Client: The target is an HTH tetR-type domain-containing protein from Chloroflexota: MPKVIEDMQIFQAVIKTIAERGYAGATTRQIAETAGVSEVTLFRKYGSKAELVKRTINSLVEQSEFKTATQYTGDIRADLLRVLKAYREGVIRNEHFFFVLFAELSRNPELADSFSQPLGLFQSIGQLLVRYQSDGVLKPENPLHSVASLLGPLIYFSMISRSSGDTSMPPVELDTHVLHFLKGRCQSVEQQRG

The starting minibinder is: SPRLTLISLRFAKEVLNFAFFFLQVSEHMLEKEEESIRENGGPNPEQRLREIARALREIRAGKRRVRRGMRAQRRAMREFERAT

The two are predicted to dock like this:
């Protein structure tokens, strides 16, 4: 079996098993059984459950296309829409897995290292917004406030959807959200002259 | 309503877990930076180490507050489940 295909099967098994059983309840034996590999294979390739989980999270970051999605093109509406679409695909697709891990951090502090790369993605979104602020397209403000205003409504509705148990709640309309975000923040040449 | 109470308790759990996540990962990253400065140095290392120490104190205090909230939320959930 090619190395890349085996790793992806293993990572998918990690996602499934942790989502179903929690971090503590997802043993390396159960993950191996779900992946169709031996437990010896998991130990040899990854060394520990914590490292296996870290590698799984890193794989999801690579698949999410966030690096591509946060590239500056000069078209702020298109750039922000692309970021929000990547966030929805990357986060919502695996939200139960991430929710389970967040709930485990207080009891499993070694998991904090597993989130270094995902935390860096919020920094990349901030850098994109800072770039547009530097270009005079956006009004100056604290980049953390800008990121919170851009992503916060999506994060909030994700929490409410999970809390209600109602997955039929309408999602945030991304096109409309970008327009509302820009309306209060944009320093376009037309707005400055009009 | 019992449905609104349940949703509110679940939402509180989400908020507490999210808050703990940012505090815990931030603490980890600062501890790694502290270790790196002590081993490898850096620009203005004494000032940066003082800034890190201050931030870690605030984060750890925040973690204690969030843990208290987590215990209170778990207690409230158990009481709700008993009542229904």

Consultant: All structures and shifts in binding here are computed, not measured.

Client: The first design changes binder Ile7 to Gln, Glu14 to Thr and Asn17 to Lys. On the target, Ile7 touches Ser163 and Ser164, Glu14 touches Met159 and salt-bridges Arg162, and Asn17 meets Ala103. Is binding worse or better?

Consultant: Much worse, most likely, and no reliable pose emerges. Losing the salt bridge may contribute.

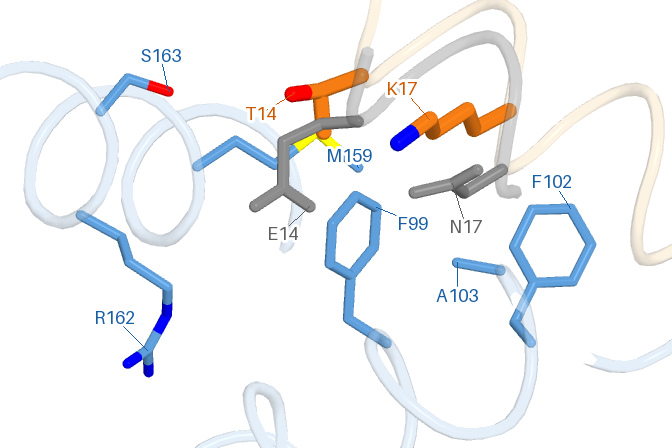
Glu14 to Thr and Asn17 to Lys near target Ala103, Met159 and Arg162, with old side chains gray, new ones orange and target residues blue. The close-ups each come from a single predicted structure, whose polar contacts are dashed; the description keeps to bonds found in a majority of the models.

Client: Take Arg10 to Leu, Phe11 to Ala and Phe21 to Val. Arg10 hydrogen-bonds to the backbone of target Ser163. Phe11 lies against target Tyr156, Met159 and Ile160, and Phe21 against Phe102, Leu105 and Phe115. Is this an improvement?

Consultant: No, a large predicted step backward, with uncertain docking. Small replacements for the rings probably leave hydrophobic surface uncovered.

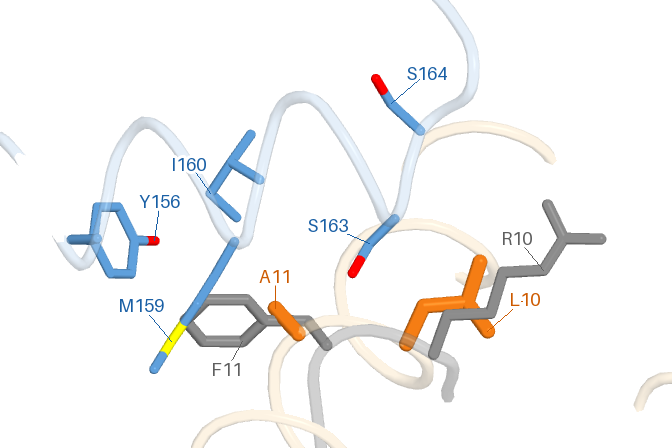
Phe11 to Ala and Arg10 to Leu beside target Tyr156, Met159, Ile160 and Ser163.

Client: Would Glu34 to Gln, Arg54 to Ala and Arg67 to Glu bind less well? None holds a lasting target contact.

Consultant: No, about as well in the prediction. The replacements also stay off the target, which probably explains it. The starting design remains the baseline.

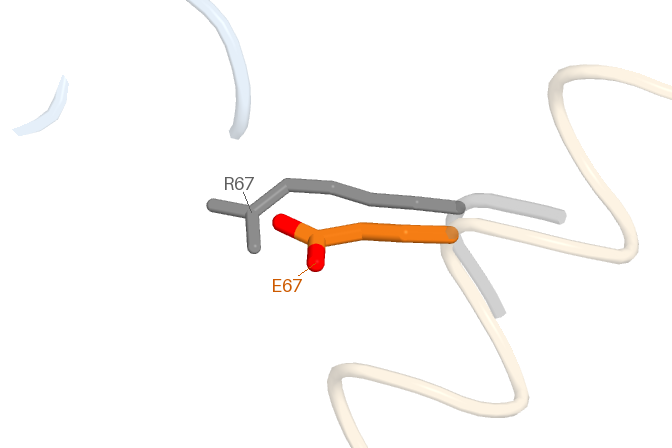
Arg67 to Glu, with no target residue near enough to draw.

Client: Tell me what Asn17 to Gln, Phe20 to Gln and Met29 to Ile do to affinity. Asn17 meets target Ala103, Phe20 covers Leu105 and Ser106, and Met29 touches Ser116.

Consultant: They lower predicted affinity and leave the pose unresolved. Polar Gln may cover target Leu105 less well than a ring.

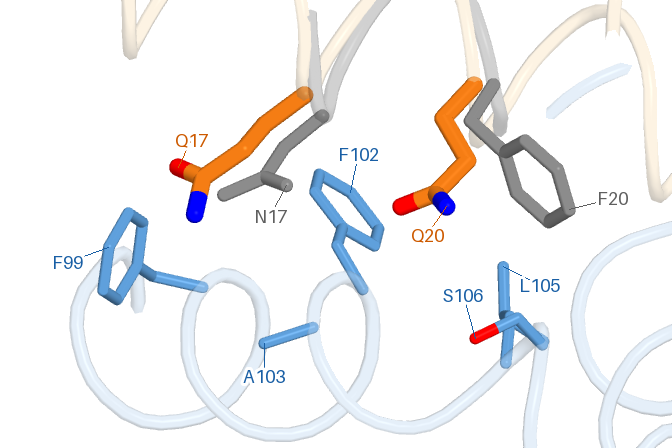
Phe20 to Gln and Asn17 to Gln near target Ala103, Leu105 and Ser106.

Client: Is binding worse or better with Phe18 to Trp, Phe21 to Val and Met29 to Ile? Phe18 nestles against target Phe102, Ile155 and Met159, Phe21 shares Phe102, and Met29 reaches Ser116.

Consultant: Worse, most likely, with no dependable placement. Trp may crowd its site while Val underfills the neighboring one.

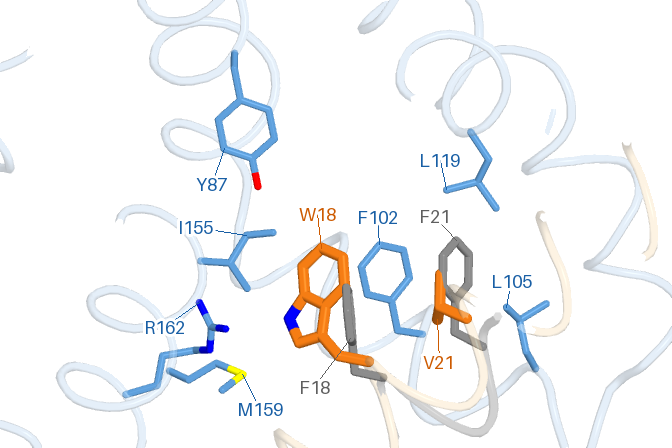
Phe18 to Trp and Phe21 to Val among target Phe102, Leu105, Ile155 and Met159.

Client: Are Glu14 to Trp and Gln24 to Phe an improvement? Glu14 pairs with target Arg162, while Gln24 grazes Leu105, Pro109 and Ala112.

Consultant: No, a big computed step backward, and the docking is doubtful. Trp adds bulk but cannot replace the acid's charge, a plausible cost.

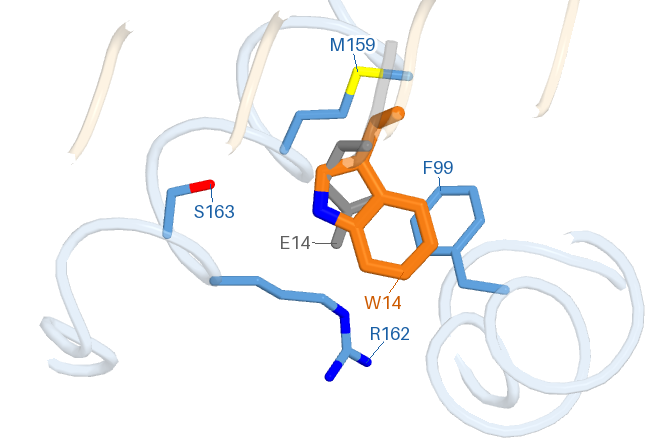
Glu14 to Trp beside target Phe99, Met159 and Arg162.

Client: Would Phe11 to Lys and Val15 to Ala bind less well? Phe11 covers target Tyr156, Met159 and Ile160, and Val15 brushes Met159.

Consultant: Yes, far less well by prediction, with no settled pose. Burying a charge against that hydrophobic patch is probably costly.

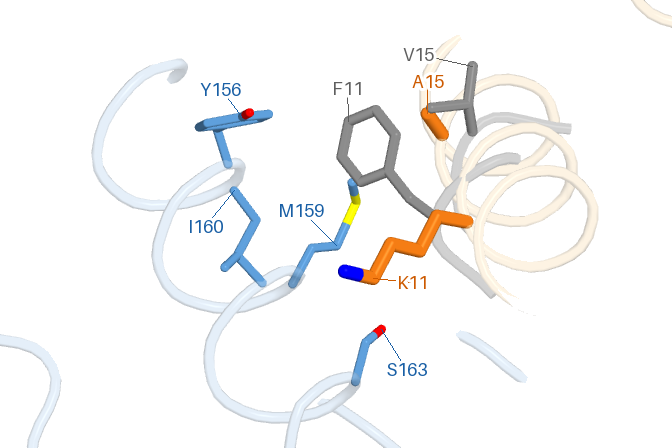
Phe11 to Lys and Val15 to Ala near target Tyr156, Met159 and Ile160.

Client: Tell me what Glu14 to Leu and Phe20 to Val do to affinity. The old residues meet target Met159 and Arg162, and Leu105 and Ser106, respectively.

Consultant: They lower it sharply in the prediction, and the placement is unclear. Leu cannot form a salt bridge and Val has less reach, so either could matter.

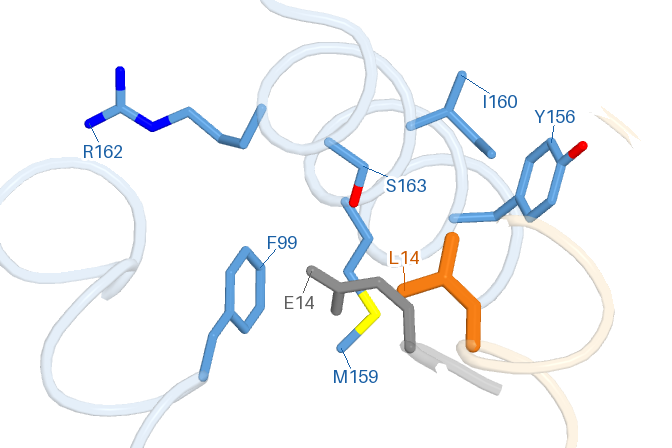
Glu14 to Leu near target Phe99, Met159 and Arg162.

Client: Is binding worse or better with Glu14 to Tyr, Phe21 to Met and Val25 to Gln? Glu14 pairs with target Arg162, while Phe21 and Val25 share Phe115, and Val25 also touches Leu119.

Consultant: Much worse, most likely, without a trustworthy pose. The acid disappears and a hydrophobic contact turns polar, and both may hurt.

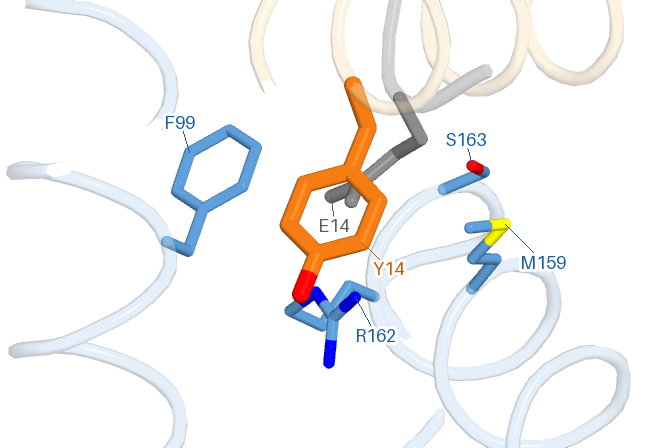
Glu14 to Tyr, overlaid on the earlier design's pose, near target Met159 and Arg162.

Client: Are Phe11 to Leu and Glu14 to Asp an improvement? Phe11 contacts target Tyr156, Met159 and Ile160, with a backbone hydrogen bond to Ser163. Glu14 contacts Met159 and Arg162.

Consultant: Yes, a predicted improvement, and this becomes the baseline. Leu11 keeps those contacts except target Ile160. Asp14 retains Met159 and the Arg162 salt bridge, and adds Phe99. The shorter acid may fit more snugly, though neither change is tested alone.

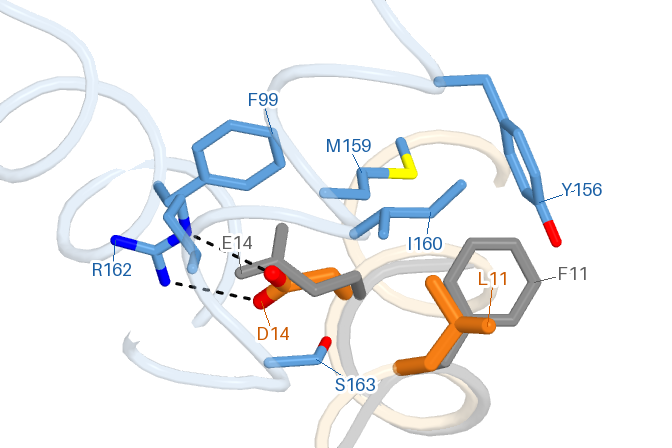
Phe11 to Leu and Glu14 to Asp beside target Phe99, Tyr156, Met159 and Arg162.

Client: Would Leu11 to Met and Asp14 to Leu bind less well? Leu11 rests on target Tyr156 and Met159, and Asp14 on Phe99 and Met159, salt-bridged to Arg162.

Consultant: Yes, it is expected to bind far less well. Met11 adds packing against target Ile160 and Ser163, and Leu14 still touches Phe99, Met159 and Arg162, but the salt bridge is gone. That suggests packing cannot substitute for the charge.

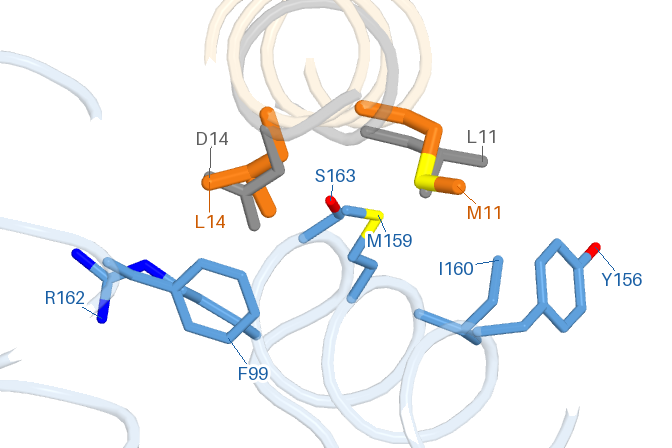
Leu11 to Met and Asp14 to Leu near target Phe99, Met159, Ile160 and Arg162.

Client: Tell me what Asp14 to Thr, Phe18 to Met and Gln24 to Asp do to affinity. Asp14 pairs with target Arg162, Phe18 contacts Phe102, Ile155 and Met159, and Gln24 skims Pro109 and Ala112.

Consultant: They lower predicted affinity greatly, leaving no credible pose. Losing the acid at position 14 is again a suspect, as is losing the ring at 18.

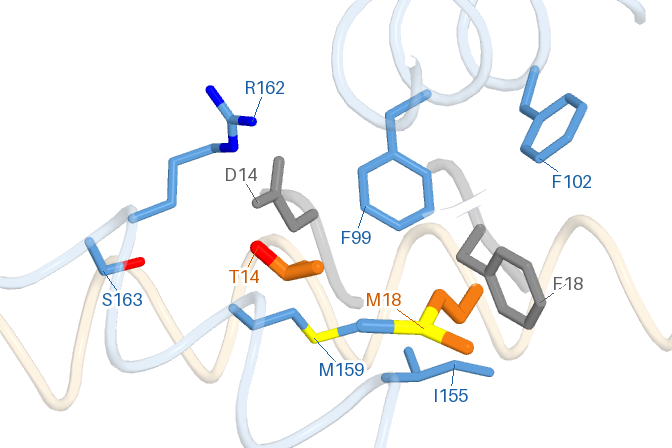
Phe18 to Met and Asp14 to Thr near target Phe102, Ile155, Met159 and Arg162.

Client: Is binding worse or better with Leu11 to Phe and Asn17 to Asp? In the baseline, Leu11 touches target Tyr156 and Met159, and Asn17 touches Phe102 and Ala103.

Consultant: Better, most likely, so both changes join the baseline. The restored Phe11 regains target Ile160, though the backbone hydrogen bond to Ser163 drops out. Asp17 keeps the same neighbors. Fuller hydrophobic coverage may help, but the credit cannot be divided.

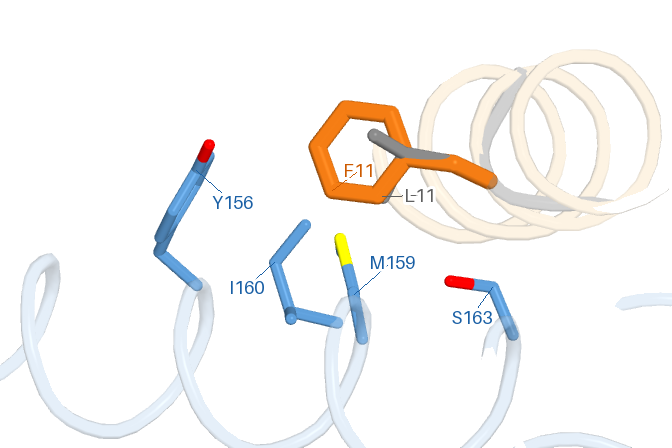
Leu11 to Phe beside target Tyr156, Met159, Ile160 and Ser163.

Client: Are Phe22 to Leu, Gln24 to Ala and Arg38 to Glu an improvement? Here Phe22 and Arg38 have no persistent target contact, and Gln24 grazes target Leu105, Pro109 and Ala112.

Consultant: Yes, a computed improvement, and all three carry forward. Ala24 only brushes target Ala112, and the others remain out of contact. The contacts do not explain the gain.

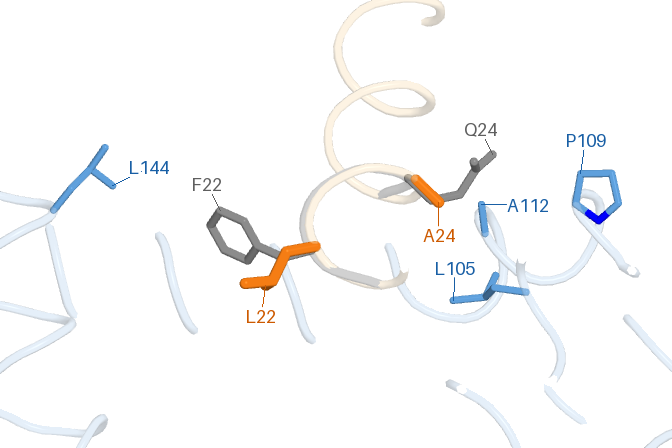
Gln24 to Ala and Phe22 to Leu, with target Leu105, Pro109 and Ala112.

Client: Would Ile7 to Phe and Met70 to Glu bind less well? Ile7 sits against target Ser163 and Ser164, and Met70, on the second helix, skims Ser106.

Consultant: Yes, less well in the prediction. Phe7 adds target Ile160 and Glu70 still skims Ser106, but binder Arg3 loses its hydrogen bond to the Ser164 backbone. The larger ring may nudge that end of the helix.

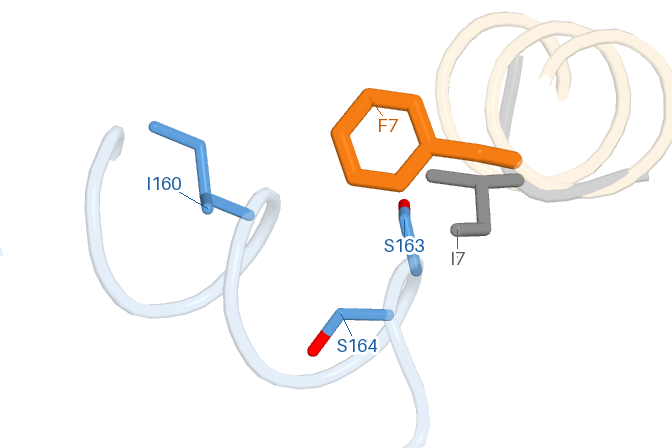
Ile7 to Phe near target Ile160, Ser163 and Ser164.

Client: Which design is best overall?

Consultant: The one carrying Glu14 to Asp, Asn17 to Asp, Phe22 to Leu, Gln24 to Ala and Arg38 to Glu. It is predicted to bind far better than the start, with a confidently modelled interface: SPRLTLISLRFAKDVLDFAFFLLAVSEHMLEKEEESIEENGGPNPEQRLREIARALREIRAGKRRVRRGMRAQRRAMREFERAT

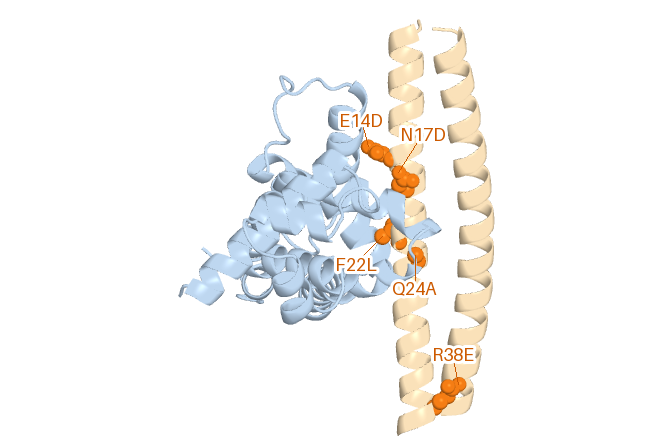
The final complex, with the target pale blue, the binder pale orange and side chains that differ from the start as orange spheres.

Client: What does this target want from a binder?

Consultant: The predictions favor a hydrophobic stripe along the binder's first helix. Phe11 covers target Tyr156, Met159 and Ile160, where Leu is also tolerated. Phe18 and Phe21 share target Phe102, Phe20 covers Leu105, and Val25 and Met29 reach Leu119.

They also favor an acid at binder position 14, with Asp in the best design, facing target Arg162. Every design lacking it fares far worse, although each carries other changes. Binder Asp17 fits beside target Ala103. At the stripe's ends, binder Arg3 hydrogen-bonds to target Ser164, Ile7 and Arg10 rest on Ser163, and His28 and Lys32 engage Asp113.

The predictions argue against neutral residues at position 14, small or charged ones at 11, replacing the rings at 18, 20 and 21, and perhaps extra bulk at 7. Since changes come in groups, these preferences are inferences.